# Side-chain replacements in a nanobody against a DUF2202 protein

Target, a DUF2202 domain-containing protein from Gemmatimonadota (possibly a single domain of it): MACGADEGPVAPTVTDTELAGILLAAIQDEYHAEAVYEGVLDDFGQVLPFANIVNAEIRHSTAIARLYENRGWDVPLNEWTPVDVPHFRTIVQACAVGVEGELANIALYDDLLAGVTLPLDVLQVFSTNRAASLEHHLPAFERCSEGVWTSG

Starting nanobody (VHH): QVQLQESGGGLVMTGGSLRLSCAVSGRTNIIRTMAWFRQAPGKEREFVSGMRWRSGSTYSADSVKDRFTISRDKTKNTVYLQMNSLKPEDTAVYYCAAGLGLLTEGETSEDFFDYWGQGTQVTVSS

Structure prediction before any mutation:
Amino acid sequence: MACGADEGPVAPTVTDTELAGILLAAIQDEYHAEAVYEGVLDDFGQVLPFANIVNAEIRHSTAIARLYENRGWDVPLNEWTPVDVPHFRTIVQACAVGVEGELANIALYDDLLAGVTLPLDVLQVFSTNRAASLEHHLPAFERCSEGVWTSG
Amino acid sequence: QVQLQESGGGLVMTGGSLRLSCAVSGRTNIIRTMAWFRQAPGKEREFVSGMRWRSGSTYSADSVKDRFTISRDKTKNTVYLQMNSLKPEDTAVYYCAAGLGLLTEGETSEDFFDYWGQGTQVTVSS
């Protein structure tokens, strides 16, 4: 039956089970990025853009954690460790991986924002986090991957 | 959300050693940085030593880096400051501090830190 015509432009409302999975995917990606970028700082010192962006990733995961807390849900723990994630031989190599990671993060948010209708608070956090990745993190890592970086 | 309790201060002779402890409780999973500060009479509170909570990476002020070591015991949620070769200049109230951000700038102002203990007195006598 083609009754979907009444719901043409409007995606279905997300269930709590679906939303929990969506939040988990988002927060795990932010946790992983934090661990990778902290590892770079441990290996190379206070290197920009990593010094600035790692704290942005902490803010991103904190914002997602608040979405769990507002619903009375347990916040997933960050079980990534900077020791156990990939490490790099050079800062330029690390920055190239940063580019790949930020592109994947942007694509992840695009995927999570599609297909269902999200609550307004979730939409706001995801859109804000995605914008930071697209407009600030990605260009910074692109410059760094071309050899333009500084010690902080 | 995070509570810090220092202990282990006291009187010690020049050249001696002392180990401070900081018990960490509450929402410890949000902590990214732990540090020790100190404040001598009539002076501003100054950074002594800090640690990235998850990786264990440490940084100490130049004046103490060869004598003081920050460490932690994850199983007890406790941070330590081992102080060796103590000098009268080390006399101060020592504070434990916790930050929700990652220590990244190479210098650490007290504004970076969100939670503070009550302090413990260390007195180094001649």
């Amino acid at each position: 039956m083609a009754c979907g015509a009444d719901e043409g432009p409007v995606a279905p409302t997300v269930t709590d089970t679906e939303l929990a999975g969506i939040l988990l995917a988002a927060i795990q990606d932010e946790y992983h990025a934090e661990a990778v970028y902290e590892g770079v700082l441990d290996d190379f010192g206070q290197v920009l853009p990593f010094a600035n962006i790692v704290n942005a990733e902490i803010r991103h995961s904190t914002a997602i954690a608040r979405l769990y807390e507002n619903r009375g849900w347990d916040v997933p723990l960050n079980e990534w460790t900077p020791v156990d994630v990939p490490h790099f031989r050079t800062i330029v190599q690390a920055c190239a991986v940063g580019v790949e990671g930020e592109l994947a993060n942007i694509a992840l948010y695009d995927d999570l924002l599609a297909g269902v209708t999200l609550p307004l608070d979730v939409l706001q956090v995801f859109s804000t986090n995605r914008a930071a990745s697209l407009e600030h993190h990605l260009p910074a890592f692109e410059r760094c991957s071309e050899g333009v970086w500084t010690s902080g | 959300q995070v509570q810090l309790q220092e202990s282990g201060g006291g009187l010690v002779m020049t050249g001696g050693s002392l180990r401070l402890s900081c018990a960490v409780s509450g929402r410890t999973n949000i902590i990214r940085t732990m540090a020790w500060f100190r404040q001598a009479p009539g002076k501003e509170r100054e950074f002594v030593s800090g640690m990235r909570w998850r990786s264990g990476s440490t940084y100490s002020a130049d004046s103490v880096k060869d004598r003081f070591t920050i460490s932690r015991d994850k199983t007890k949620n406790t941070v330590y400051l081992q102080m060796n070769s103590l000098k009268p200049e080390d006399t101060a109230v020592y504070y434990c501090a916790a930050g929700l951000g990652l220590l990244t700038e190479g210098e650490t102002s007290e504004d970076f830190f969100d939670y503070w203990g009550q302090g413990t007195q260390v007195t180094v006598s001649s």

The site was mostly helical. It included the target's acidic E34, E38, D42 and E69, its nonpolar V54 and I58, and loop residues such as Q46, L77, N78 and W80. Numbering is sequential along each chain, without an antibody scheme. Every structure and outcome here was computed, and none was measured in an assay.

## Step 1: R54->S and L102->I

In the binder's CDR2, R54 hydrogen-bonded to the backbone of target N78 and W80. In CDR3, L102 packed against target E38 and V54. Predicted affinity fell sharply, and no reliable pose emerged. Serine probably lacked arginine's reach, or isoleucine's branching fitted poorly.

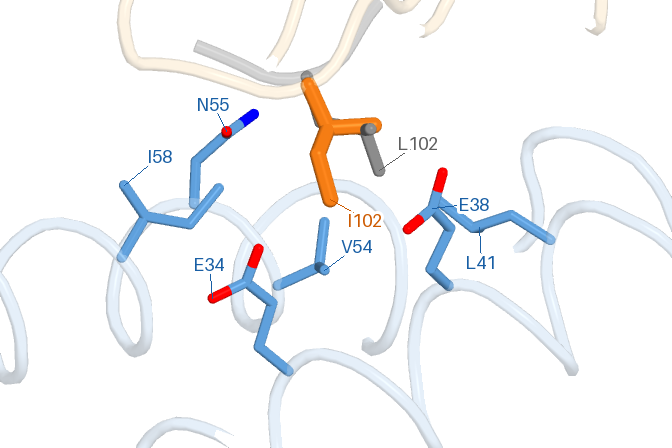
L102->I near target E38, V54 and N55, with the old side chain gray, the new one orange and target residues blue. Here and below, any dashes link polar atoms that lie close in one sampled model; a bond that most other predictions lack is treated as absent in the text.

## Step 2: N29->I and S55->K

Binder N29 (CDR1) rested on target L77, while S55 (CDR2) hydrogen-bonded to target E38 and D42 and lay against P82. By the model, the variant was much less likely to bind, and its placement was uncertain. Lysine's charge suits acids, but its length may not have suited serine's niche.

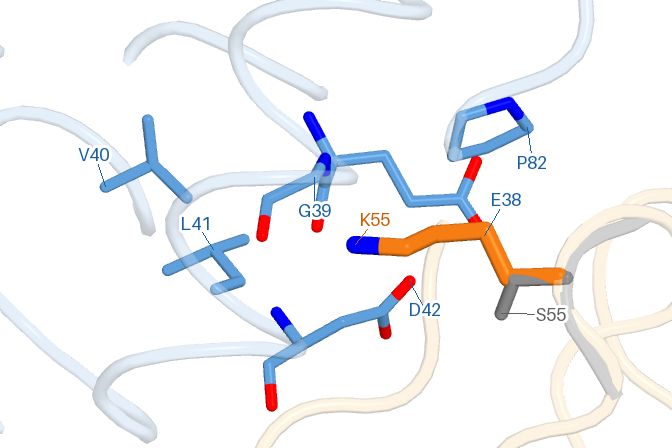
S55->K, laid onto the earlier pose, near target E38, D42 and P82.

## Step 3: L100->V and E107->N

In the binder's CDR3, L100 grazed target I58 and E107 had no steady contact. Predicted affinity rose, and this became the best design so far. V100 still grazed I58, N107 brushed target N55, and binder T104 lost its backbone hydrogen bond to target Q46. These contacts did not explain the gain, though shedding a negative charge near an acidic site may have helped.

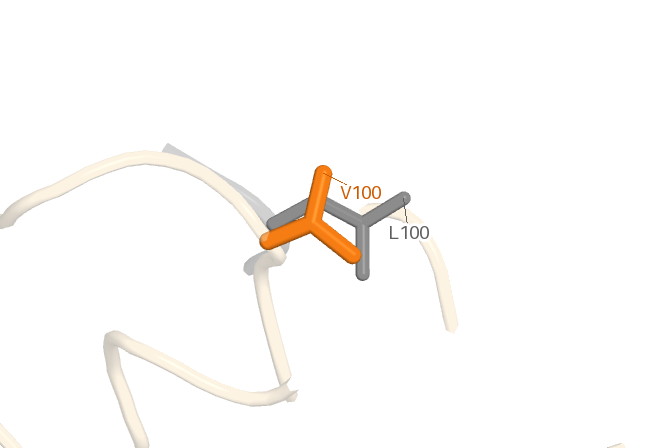
L100->V, with no target residue close enough to be drawn.

## Step 4: N29->S and S55->R

Binder N29 lay on target L77, and S55 bonded to target E38 and D42. The model rated binding far less likely and gave no dependable pose. As in step 2, a long basic residue at 55 may have crowded the site, though position 29 also changed.

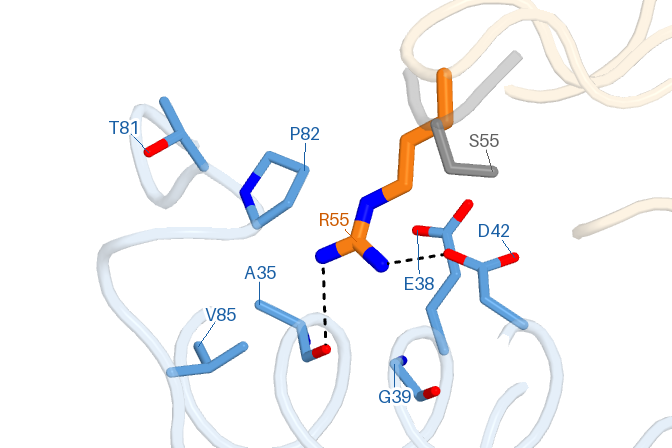
S55->R near target E38, D42 and P82.

## Step 5: R52->L

Binder R52, in CDR2, formed a salt bridge with target D42 and packed against E38. Predicted affinity dropped steeply, leaving the pose unresolved. Leucine could offer packing but no charge, which suggested that the salt bridge mattered.

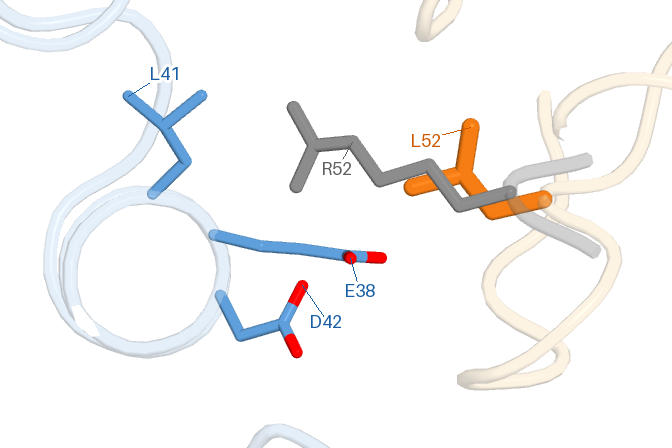
R52->L near target E38, L41 and D42.

## Step 6: G101->H and L102->K

The binder's G101 (CDR3) lightly touched target N55 and I58, and L102 packed on target E38 and V54. The pair left the binder much less likely to bind, by the model, with no settled pose. Lysine may have put a charge against nonpolar V54, or histidine's ring may have fitted badly.

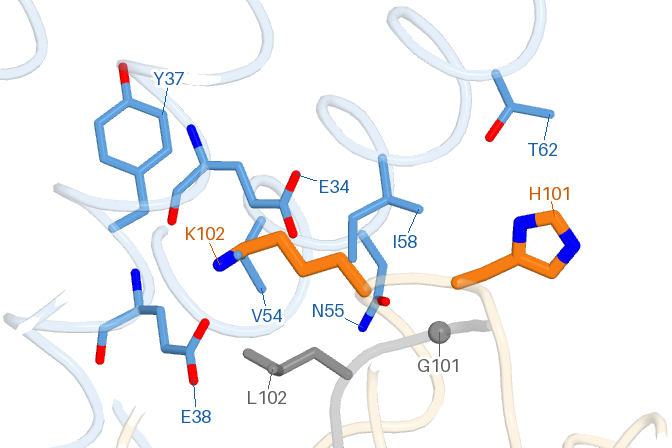
G101->H and L102->K, laid onto the earlier pose, near target E38, V54, N55 and I58.

## Step 7: R27->W and R32->K

These CDR1 arginines formed salt bridges, R27 with target E69 and R32 with target E34. R32 also packed on target I58. A large fall in predicted affinity followed, and the complex could not be placed reliably. Tryptophan removed one charge and lysine shortened the other's reach, so either could have been responsible.

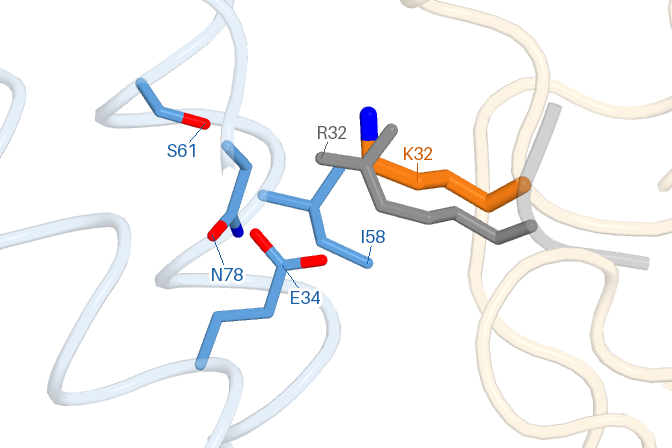
R32->K near target E34, I58 and S61.

## Step 8: N29->G

Binder N29 packed against target L77. Without its side chain, predicted affinity held about level, and the best design so far kept its place. G29 only skimmed L77, and binder R32 stopped packing on target E34. The asparagine seemed dispensable, which cast more suspicion on position 55 in steps 2 and 4.

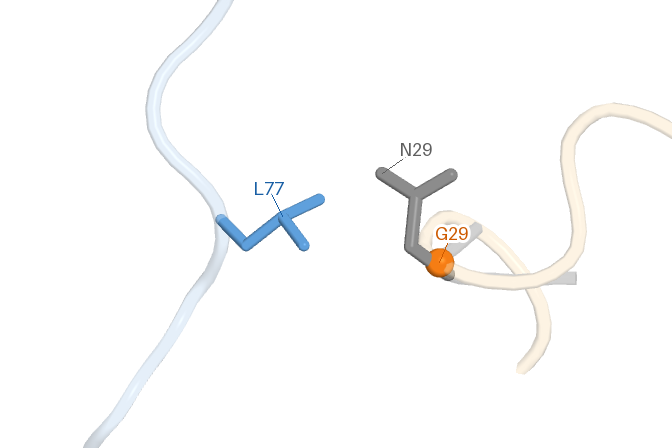
N29->G beside target L77.

## Step 9: R52->K and L102->V

Binder R52 paired with target D42, and L102 sat against target E38 and V54. Binding became far less likely, by the model, and no trustworthy pose was found. Both replacements kept the chemical class but shortened the side chain, so reach may have mattered at either position.

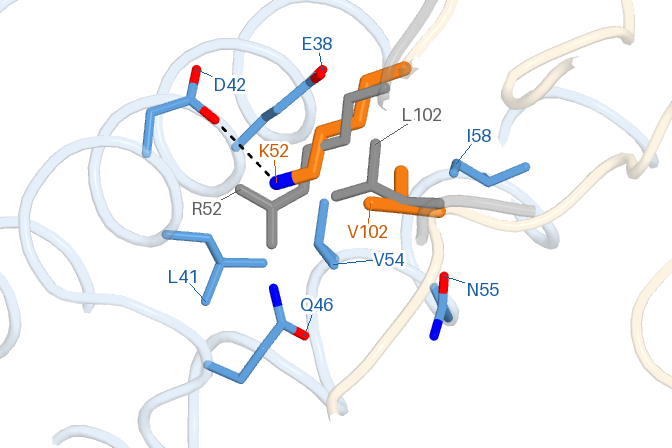
R52->K and L102->V near target E38, D42 and V54.

## Step 10: R52->A

This replacement trimmed the binder arginine that met target D42 and E38 to a methyl group. Predicted affinity fell heavily, with no clear pose. Since a small residue fared like leucine, losing the arginine was a likelier cause than a clash.

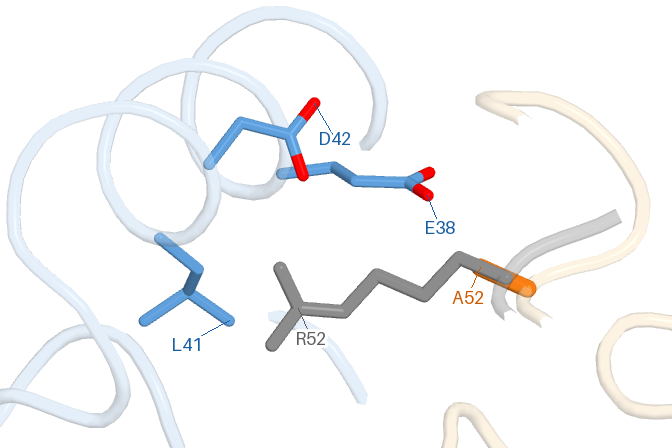
R52->A near target E38, L41 and D42.

## Step 11: R52->Y

Tyrosine took the place of the binder's salt-bridge partner for target D42. The model made binding much less likely and left the orientation uncertain. A large side chain with a hydrogen-bond donor apparently could not substitute for arginine's charged tip.

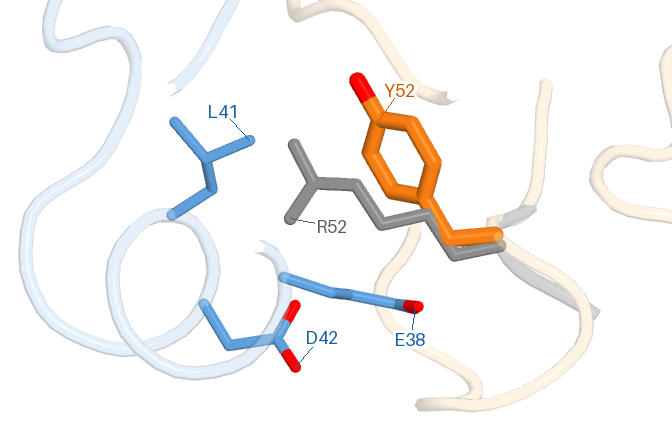
R52->Y, laid onto the earlier pose, near target E38, L41 and D42.

## Step 12: R54->F and S55->K

Binder R54 bonded to the backbone of target N78 and W80, and S55 to target E38 and D42. Predicted affinity plunged, and no convincing pose remained. Phenylalanine's ring cannot donate those hydrogen bonds, and lysine may again have been too long.

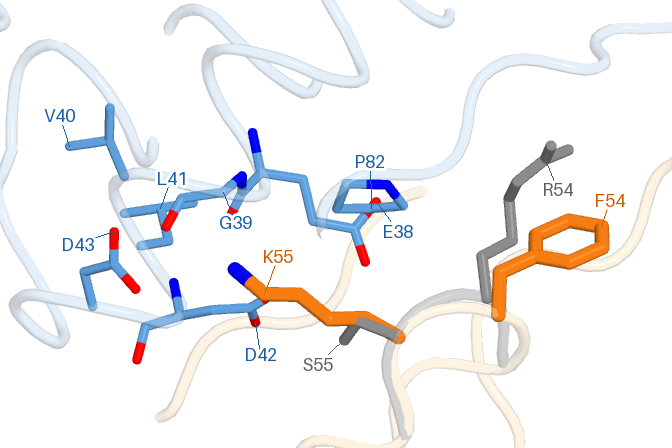
R54->F and S55->K, laid onto the earlier pose, near target E38, D42 and P82.

## Step 13: R32->L

Binder R32 combined a salt bridge to target E34 with packing on E34 and I58. With leucine there, the design was far less likely to bind, by the model, and lacked a stable placement. Nonpolar packing alone probably could not make up for the lost ion pair.

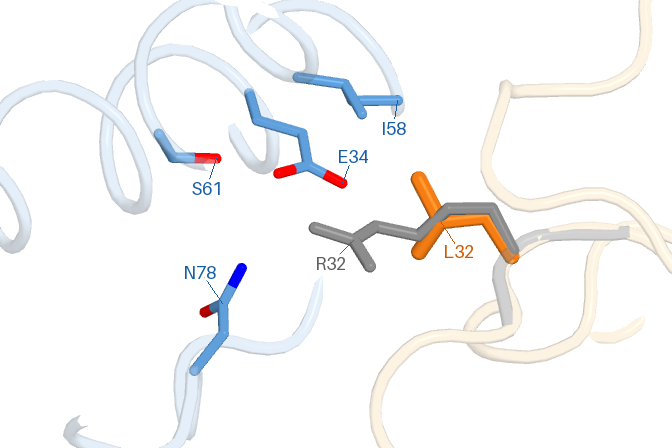
R32->L, laid onto the earlier pose, near target E34 and I58.

## Step 14: N29->D

The binder's N29, resting on target L77, was exchanged for its acidic counterpart. Predicted affinity rose, and D29 joined V100 and N107 in the best design so far. The aspartate touched L77 only lightly and gained no partner, so the contacts left the improvement unexplained.

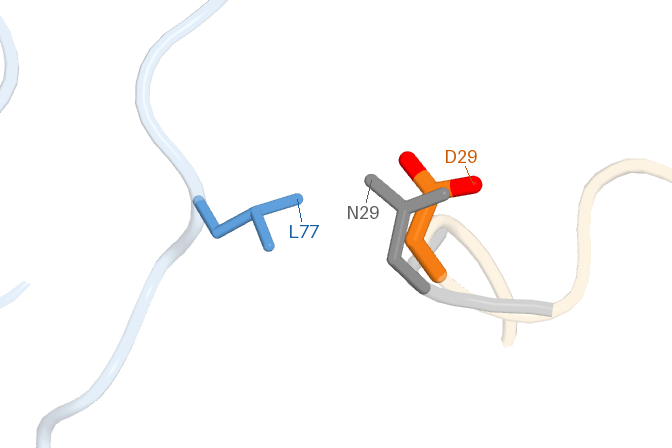
N29->D beside target L77.

## Step 15: D29->Y and E105->Y

Binder D29 brushed target L77, and E105 (CDR3) made a backbone hydrogen bond with target Q46. Predicted affinity fell a long way, and the pose was indeterminate. A backbone bond need not depend on the side chain, so ring bulk at either position may have disturbed the fit.

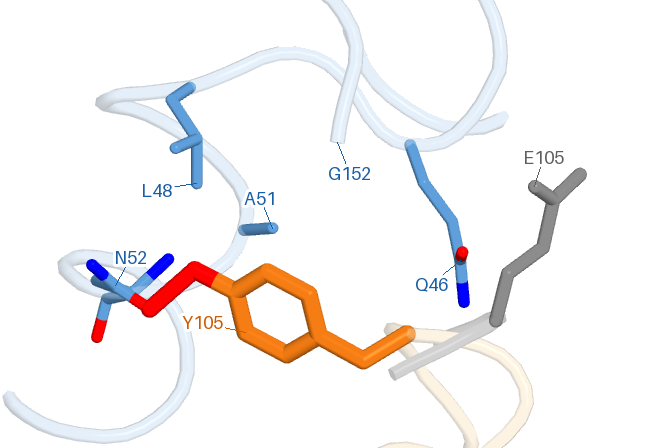
E105->Y near target Q46, L48 and A51.

## Step 16: W53->R and G101->L

Binder W53 (CDR2) had no steady target contact, and G101 just reached target N55 and I58. By the model, the variant was more likely to bind, and both replacements were kept. L101 packed on target N55, I58 and R59, plausibly filling space that glycine had left empty. R53 found no steady partner, but its charge may have suited the acidic surface.

Binder R54 gained a salt bridge with target E34 and packing on A35 and E38, while losing its contacts with N78. Binder S55 lost its hydrogen bond to target E38. Neither replacement was tried alone, so the credit could not be divided.

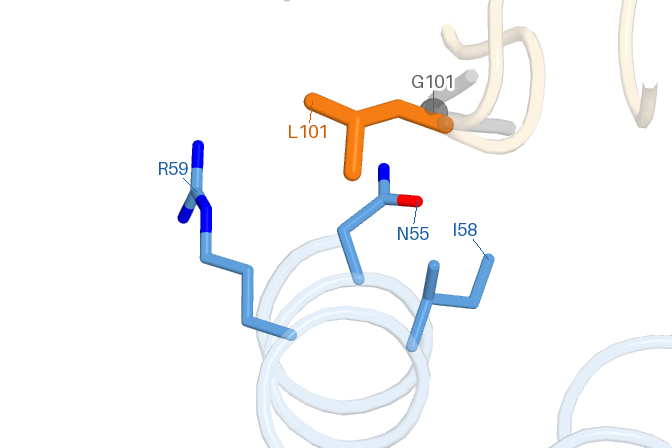
G101->L near target N55, I58 and R59.

## The final design

The best design overall carried N29->D, W53->R, L100->V, G101->L and E107->N. Its predicted affinity was far above that of the start, and its interface was modelled with confidence.

Final sequence: QVQLQESGGGLVMTGGSLRLSCAVSGRTDIIRTMAWFRQAPGKEREFVSGMRRRSGSTYSADSVKDRFTISRDKTKNTVYLQMNSLKPEDTAVYYCAAGVLLLTEGNTSEDFFDYWGQGTQVTVSS

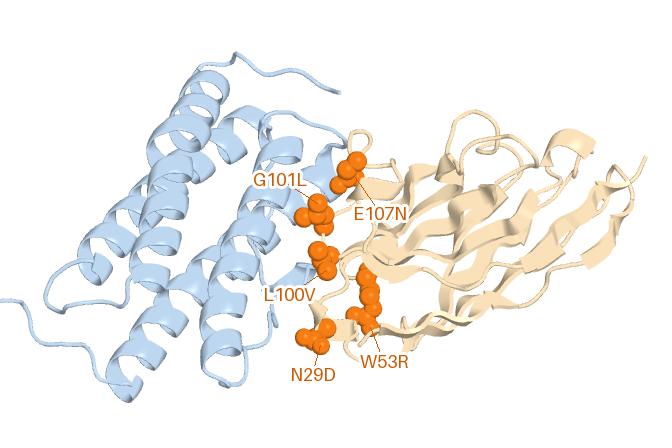
The final complex, with the target pale blue, the binder pale orange and the changed side chains as orange spheres.

## What this target wants from a binder

The predictions favored arginines facing the target's acids. Single replacements gave the clearest support for binder R52 against target D42 and binder R32 against target E34. Binder R27 paired with target E69, and binder R54 with target E34 and E38, though these two were only replaced alongside other residues.

Paired replacements also pointed to a small hydrogen-bonding residue at binder 55, which with S57 bonded to target D42. They favored leucines at binder 101 and 102, covering target V54, N55 and I58. Binder 29 did best as aspartate and tolerated glycine, while the backbone of binder E105 held target Q46.

The predictions argued against uncharged residues at binder 32 or 52 and, less directly, against long basic residues at 55 or departures from leucine at 102. Even conservative replacements such as arginine to lysine appeared only in variants with much lower predicted affinity, so shape probably mattered as well as charge.